Engineer: The chemical problem at this site is to satisfy the backbone hydrogen-bonding groups of a strand while covering greasy side chains flanked by charges. The target is a DUF669 domain-containing protein from Gammaproteobacteria, possibly just one domain of it, and the design is a 73-residue minibinder.

Target sequence: MAITNNITTENSQYGIAFNGAYYRIVTAAVSRQRGTDPKFSVMIDLSGYAATPDDDTREVDFKRYNAPLDALEAASGATFLAKCYAWVMAQDDMDGSSAA

Starting binder: SDPDFERILEAIRRIEREYRAGGDYDPSRRELLDALGDEIERARFEFDPDAADAPGAPGNLRIILTFNPRNRQ

The predicted pose of the binder on its target:
């Protein structure tokens, strides 16, 4: 499971565009937040590649999100990971993304 | 409610309860792996008894899920 999105020249750490970049969620870390409501959050690490990853494909982008656990539960999808992808796709910086 | 999320929450509550009782940490890790299936390569529990109590800081228990690459080969 993954998503695709375009990385503009402006948003690229390499100063070039990557059209159809392939993003995967690598980790999700669930923890209780102290003194906040909701009490649980998930730190989602998202790696972006210039193409579908293989042994030689390099990471060209990295994103970290912090989502309330209940926001992830409300997202569409059949599984925890599917809901994480749906939530990520709804973020402003992932506008125009597509399921892959 | 979503079963995956219920299982994650129950795992956290069980581990926290056992920690407060001075017990061992980990009966629910296997249940979590079974529940979340083939998408997870690894689940890990991190516990830091010295974690700060600052507002907004993460709690001292964390479940870290690492996901399998589907087309790695």
């Amino acid at each position: 499971m993954a998503i695709t999105n375009n990385i503009t020249t402006e948003n690229s750490q390499y100063g070039i565009a990557f059209n159809g970049a392939y993003y995967r969620i690598v980790t999700a870390a669930v923890s209780r937040q102290r003194g906040t409501d909701p009490k649980f959050s998930v730190m989602i690490d998202l790696s972006g590649y210039a193409a579908t990853p293989d042994d030689d494909t390099r990471e060209v982008d990295f994103k970290r999100y912090n989502a309330p656990l209940d926001a992830l539960e409300a997202a569409s999808g059949a599984t925890f990971l599917a809901k994480c992808y749906a939530w990520v796709m709804a973020q402003d910086d992932m506008d125009g993304s597509s399921a892959a | 409610s979503d079963p995956d999320f219920e299982r994650i929450l129950e795992a956290i509550r069980r581990i926290e309860r056992e920690y407060r009782a001075g017990g061992d940490y980990d009966p629910s890790r296997r249940e979590l792996l079974d529940a979340l299936g083939d998408e997870i390569e690894r689940a890990r529990f991190e516990f830091d008894p010295d974690a700060a109590d600052a507002p907004g800081a993460p709690g001292n228990l964390r479940i870290i899920l690492t996901f399998n690459p589907r087309n790695r080969q």

How do they fit together?

Analyst: Every structure and binding effect here is predicted, not measured. The binder's second strand pairs with the target's through backbone hydrogen bonds: I63 to target V30, L65 to target A28 and F67 to target V26. Its first helix covers target F40, L69 and F80, and binder E16 forms a salt bridge with target R32.

Engineer: Would a candidate with L to F at position 36 beat the starting design?

Analyst: Most likely, yes. From the binder's second helix, L36 only grazes target F80, whereas F36 packs against it. The larger, flat ring probably closes a gap beside the target's own ring. This becomes the current lead.

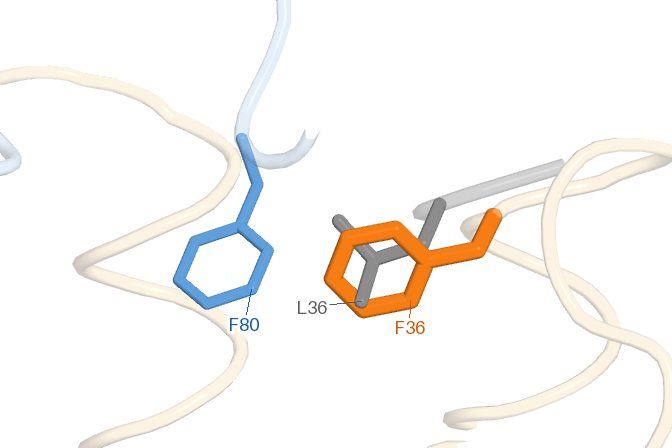
L to F at position 36 beside target F80, with the old side chain gray, the new one orange and target residues blue, as in all close-ups. Only one of the repeated predictions is pictured each time, with dashes for its possible hydrogen bonds; a bond that most other predictions lack is treated as absent in the text.

Engineer: Are N to H at position 60 and L to K at position 65 together predicted to strengthen or weaken binding?

Analyst: To weaken it sharply. In the lead, binder loop residue N60 rests on target R32 and L65 pairs with target A28, but this candidate has no reliable binding pose. A charge near the greasy strand junction could be costly, though the substitutions can't be separated.

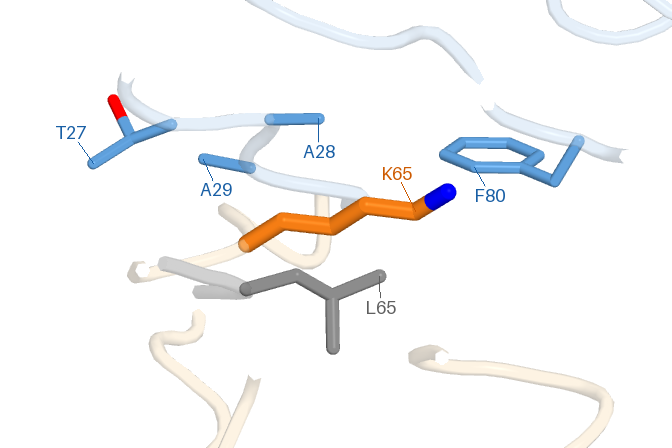
L to K at position 65, laid onto the earlier pose, near target T27, A28, A29 and F80.

Engineer: Is combining F to W at position 36 with R to A at position 62 likely to hurt the interaction?

Analyst: Yes, it likely does. Binder W36 loses steady contact with target F80, while A62, on the pairing strand, still touches target S31 as R62 does. Tryptophan may be too bulky, but shortening the arginine could also contribute.

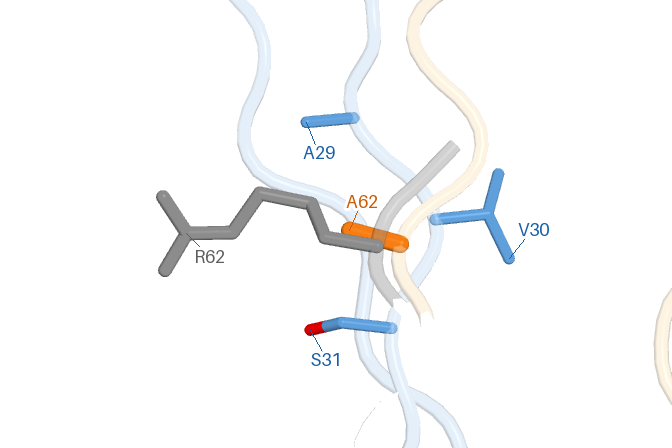
R to A at position 62, near target A29, V30 and S31.

Engineer: Suppose A to Y at position 52 were introduced. What would happen to binding?

Analyst: It would probably weaken. In the binder's third helix, A52 makes a backbone hydrogen bond to target R34, while Y52 keeps no lasting contact. The big ring may shift that backbone out of reach.

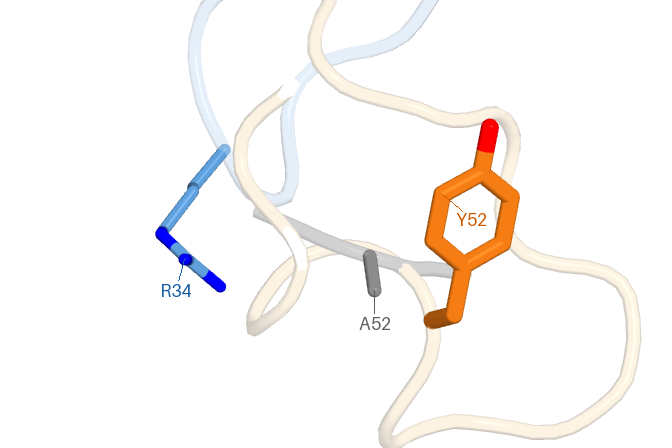
A to Y at position 52, near target R34.

Engineer: Would R to N at position 70 outdo the current lead?

Analyst: Probably not; they'd be even. Binder loop residue R70 just brushes target M1 and Y22, whereas N70 hydrogen-bonds to the M1 backbone and to Y22. Contacts elsewhere come and go, and exposed hydrogen bonds may gain little over bonds to water. The lead keeps R70.

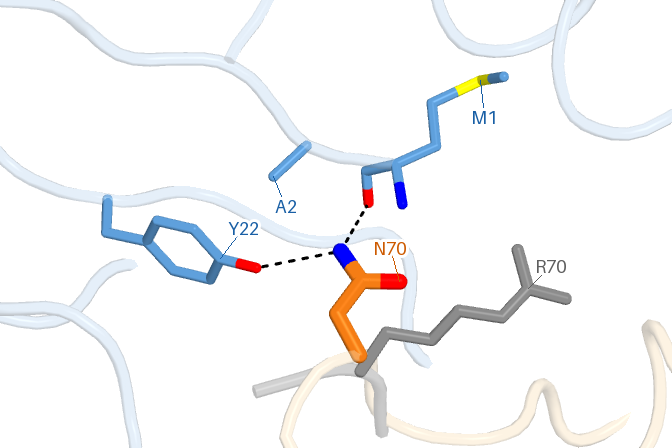
R to N at position 70, near target M1, A2 and Y22.

Engineer: Is L to F at position 65 predicted to tighten or loosen binding?

Analyst: To loosen it greatly. The binder's backbone pairing with target A28 gives way to no dependable pose at all. Phenylalanine is still hydrophobic, so I infer that this position also demands a particular size and shape.

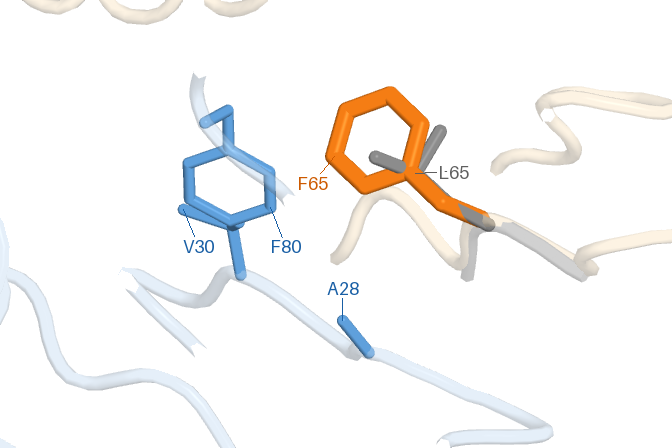
L to F at position 65, near target A28, V30 and F80.

Engineer: Are L to E at position 65 and N to D at position 71 likely to do harm together?

Analyst: Yes, severe harm is predicted. Binder L65 pairs with target A28 and loop residue N71 hydrogen-bonds to the backbone of target P53, but the candidate finds no convincing pose. Burying a carboxylate at 65 is a plausible cause, although D71 may share the blame.

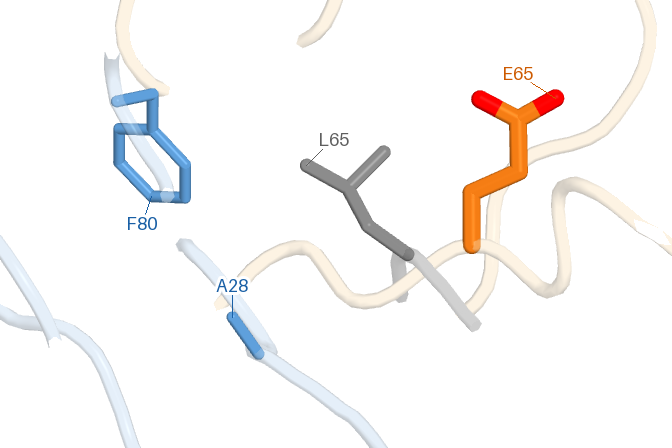
L to E at position 65, laid onto the earlier pose, near target A28 and F80.

Engineer: Suppose we combine P to V at position 3 with D to A at position 34. What happens to binding?

Analyst: It would likely improve. Near the binder's N-terminus, P3 has no steady contact, but V3 makes a backbone hydrogen bond with target A78 and packs against target T79, F80 and K83. Valine has the backbone NH that proline lacks, which may help. Binder F36 also reaches target V30 now. Position 34, in the second helix, makes no lasting contact either way, yet neither substitution is tested alone. Both enter the current lead.

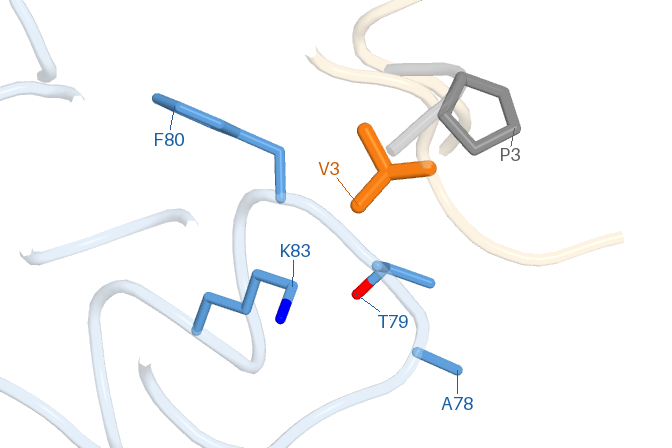
P to V at position 3, near target A78, T79, F80 and K83.

Engineer: Would T to D at position 66 beat that lead?

Analyst: Probably not; it would fall short. Binder T66 lightly touches target V26 and T27, and D66 adds a hydrogen bond to T27. Aspartate generally suits strands less well than branched threonine, which may outweigh the new bond.

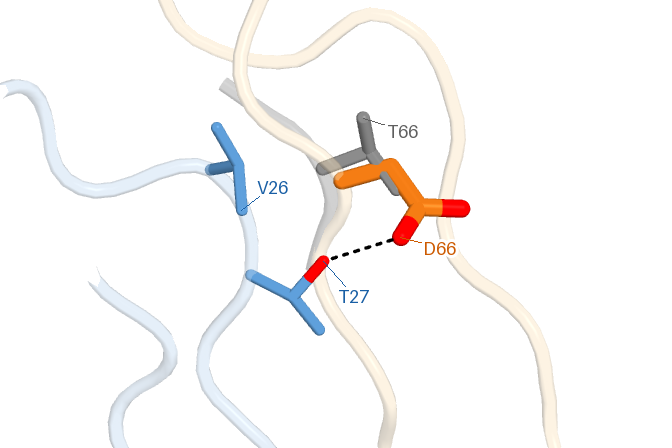
T to D at position 66, near target V26 and T27.

Engineer: Is D to E at position 2 predicted to strengthen or weaken binding?

Analyst: Neither; predicted binding stays about the same. Both binder residues rest on target A78, and the longer E2 adds a salt bridge to target K83. At a solvent-exposed chain end, that is probably worth little. D2 stays.

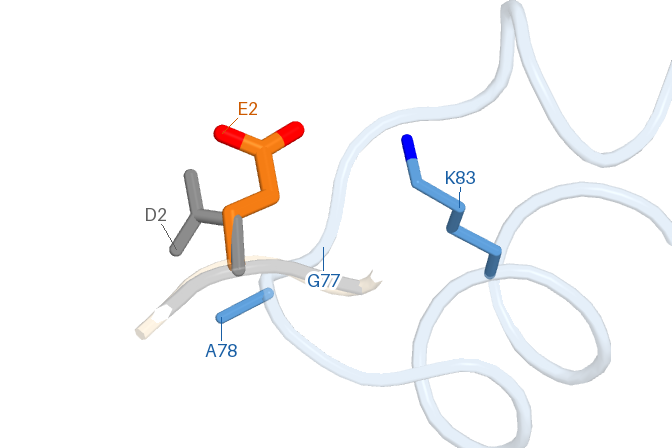
D to E at position 2, near target G77, A78 and K83.

Engineer: Is I to K at position 63 likely to hurt?

Analyst: Yes, badly, according to the prediction. Binder I63 pairs with target V30, and with K63 no trustworthy pose emerges. Lysine has the same backbone groups, so the branched, nonpolar side chain probably helps hold the strand in place.

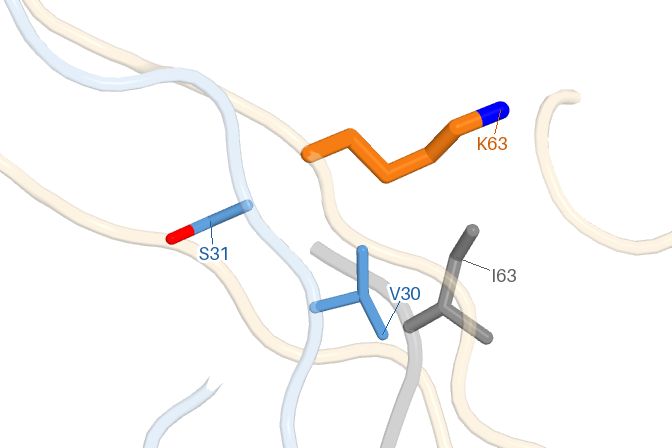
I to K at position 63, laid onto the earlier pose, near target V30 and S31.

Engineer: Suppose F to L at position 36 were introduced. What follows?

Analyst: Binding would probably weaken a great deal. Binder F36 bridges target V30 and F80, and L36 leaves no reliable pose. That supports the ring's value, but the starting design docks with leucine here. The contacts don't explain why it fares so poorly alongside binder V3 and A34.

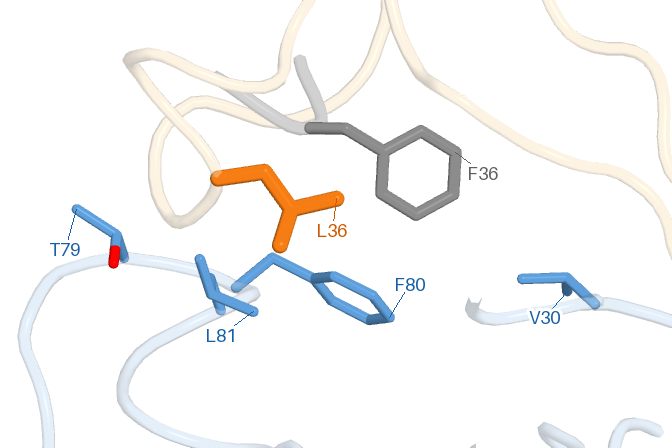
F to L at position 36, laid onto the earlier pose, near target V30, T79, F80 and L81.

Engineer: Would R to H at position 70 beat the current lead in predicted binding?

Analyst: Probably not; they'd be level. Binder H70 packs on target Y22, which R70 only skims, but binder V3 loses its bond to target A78 and binder F67 its contact with target F80. Position 70 seems tolerant, and R70 remains.

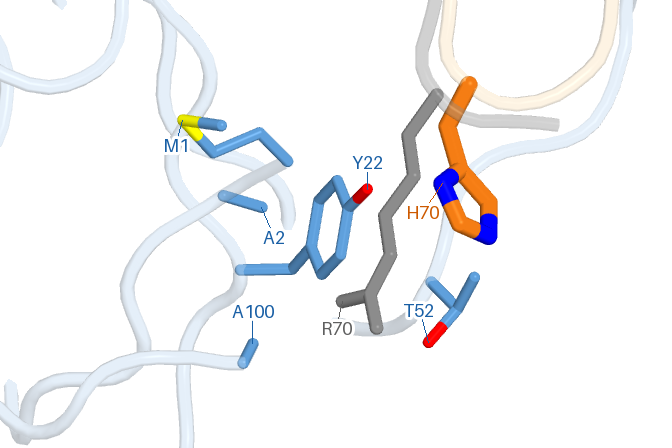
R to H at position 70, near target M1, A2, Y22, T52 and A100.

Engineer: Which way is binding predicted to move with D to G at position 2 and F to A at position 67?

Analyst: Toward weaker. Binder F67 lies against target I25, T27, A28, F80 and L81. A67 keeps the backbone pairing with target V26 and touches that residue, but gives up the broad packing, while binder G2 retains only a faint contact with target A78. Binder E39 gains hydrogen bonds to target T79, F80 and L81, apparently too little compensation. The missing ring is the likelier cause, though it isn't isolated.

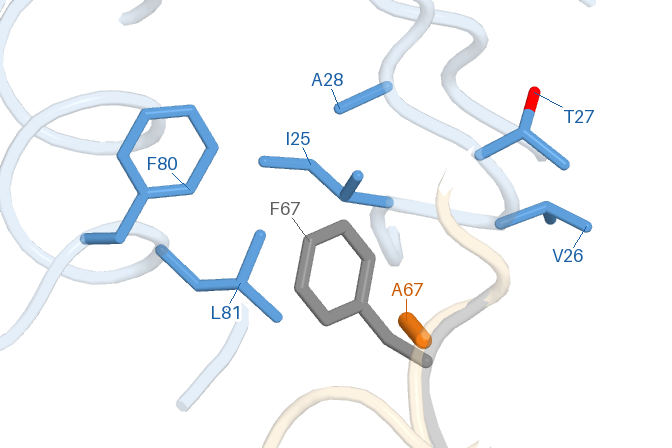
F to A at position 67, near target I25, V26, T27, A28, F80 and L81.

Engineer: Is E to L at position 16 with L to E at position 65 likely to damage the interaction?

Analyst: Yes, the expected damage is large. No credible pose remains. Binder L16 cannot keep the salt bridge to target R32, and E65 puts a charge where leucine packs on target F80. Every candidate replacing L65 fares this poorly, so the salt bridge's own worth is unresolved.

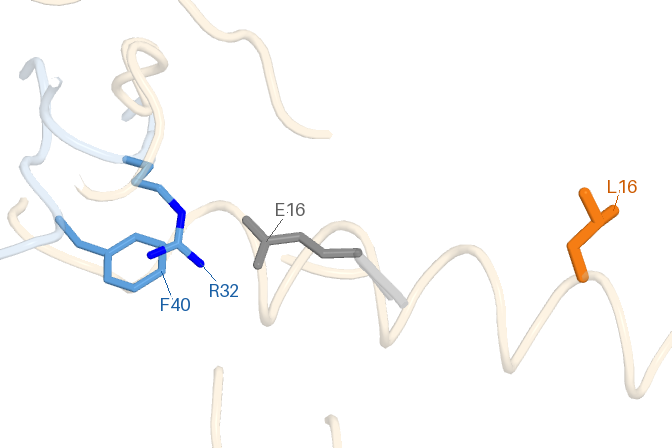
E to L at position 16, laid onto the earlier pose, near target R32 and F40.

Engineer: Suppose I to K at position 63 came with P to A at position 69. What would binding do?

Analyst: It would probably fall steeply. In the lead, binder I63 pairs with target V30 and loop residue P69 grazes target R24; here the pose is unresolved. K63 alone does the same, so this says little about A69.

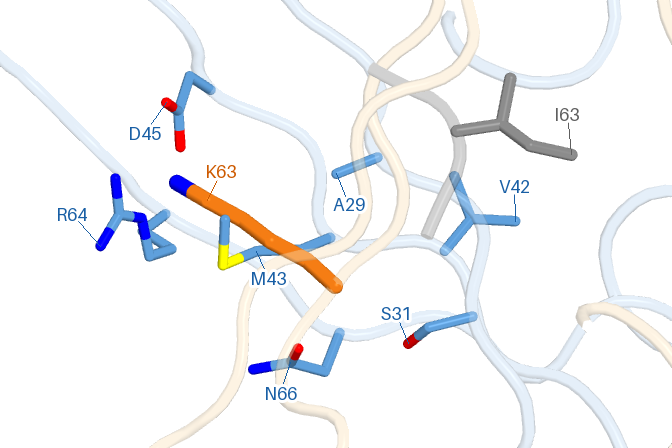
I to K at position 63, laid onto the earlier pose, near target A29, S31, V42, M43, D45, R64 and N66.

Engineer: Would P to K at position 69 beat the current lead?

Analyst: Most likely, yes. Binder K69 packs against target R24, which proline hardly reaches, and binder N68 gains a backbone hydrogen bond to R24. Both K69 and target R24 are positive, so charge attraction is no explanation. Removing proline's constraint may let the loop settle closer. This becomes the current lead.

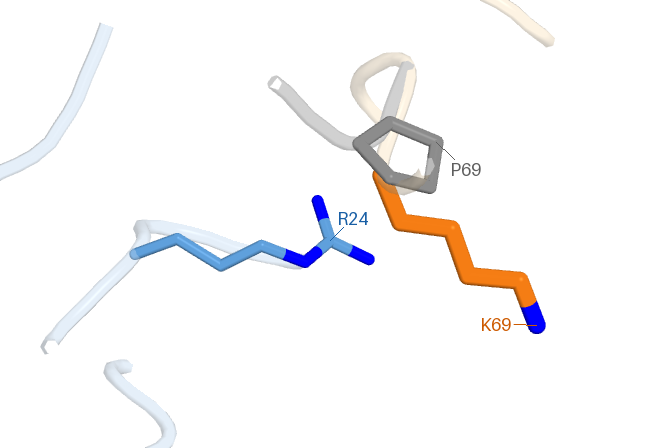
P to K at position 69, near target R24.

Engineer: Is L to R at position 9 predicted to strengthen or weaken binding?

Analyst: To weaken it. On the binder's first helix, R9 keeps leucine's contacts with target F40 and L69 and adds salt bridges to target D70 and E73. However, binder V3 loses its hold on target A78 and K83. Partly burying a charge, or shifting the helix, may cost more than the salt bridges return.

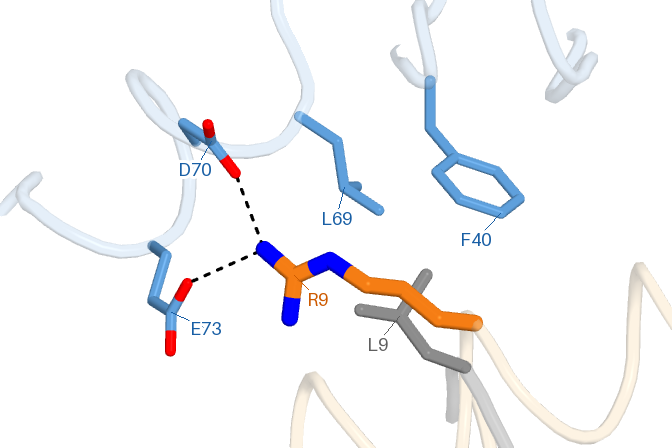
L to R at position 9, near target F40, L69, D70 and E73.

Engineer: Is N to Q at position 71 likely to hurt?

Analyst: Yes, it likely does. In this lead, binder N71 has no steady contact. Q71 reaches target M1, but binder L65 stops packing on target F80. That may be a poor trade, though the contacts don't show how the two are linked.

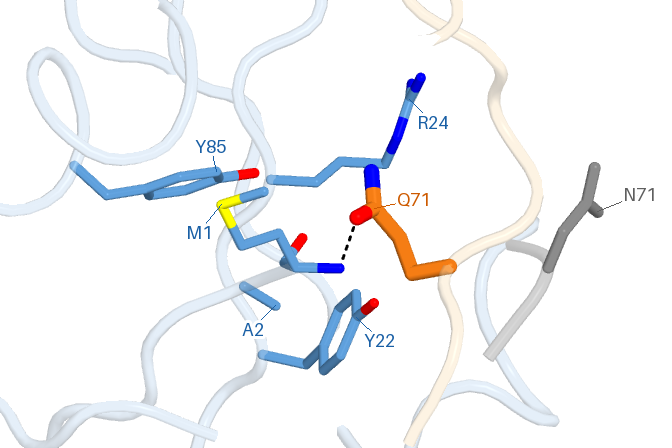
N to Q at position 71, with the old binder laid onto the new pose, near target M1, A2, Y22, R24 and Y85.

Engineer: Which design comes out best overall?

Analyst: The one carrying P to V at position 3, D to A at position 34, L to F at position 36 and P to K at position 69. It is predicted to bind far better than the start, with a confidently modelled interface.

Final binder: SDVDFERILEAIRRIEREYRAGGDYDPSRRELLAAFGDEIERARFEFDPDAADAPGAPGNLRIILTFNKRNRQ

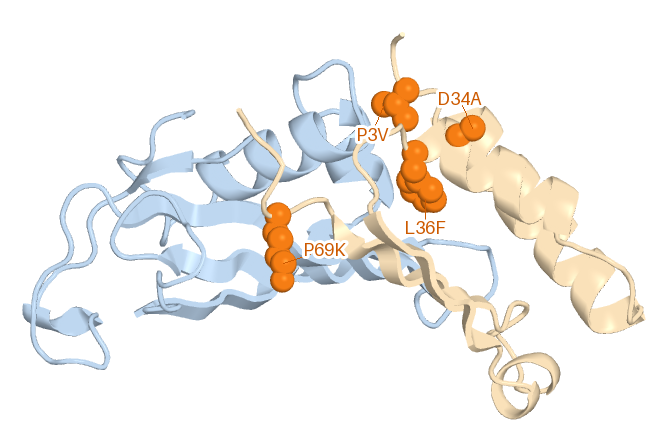
The final complex, with the target pale blue, the binder pale orange and the side chains that differ from the start as orange spheres.

Engineer: So what does this target want from a binder?

Analyst: The predictions favor a strand paired with target V26, A28 and V30, carrying branched I63, nonpolar L65, strand-friendly T66 and, probably, aromatic F67. Target F80 is the hub, surrounded by binder V3, F5, F36, L65 and F67, with phenylalanine the best residue tried at 36. Binder L9 suits target F40 and L69, and lysine beats proline at binder position 69, beside target R24. Binder E16 keeps its salt bridge to target R32, of uncertain value.

The predictions argue against charges at binder positions 9, 63, 65 and 66, aromatic bulk at 52 and 65, and glutamine at 71. Extra polar contacts at 2 and 70 bring no computed gain, so close nonpolar packing and intact backbone pairing come first.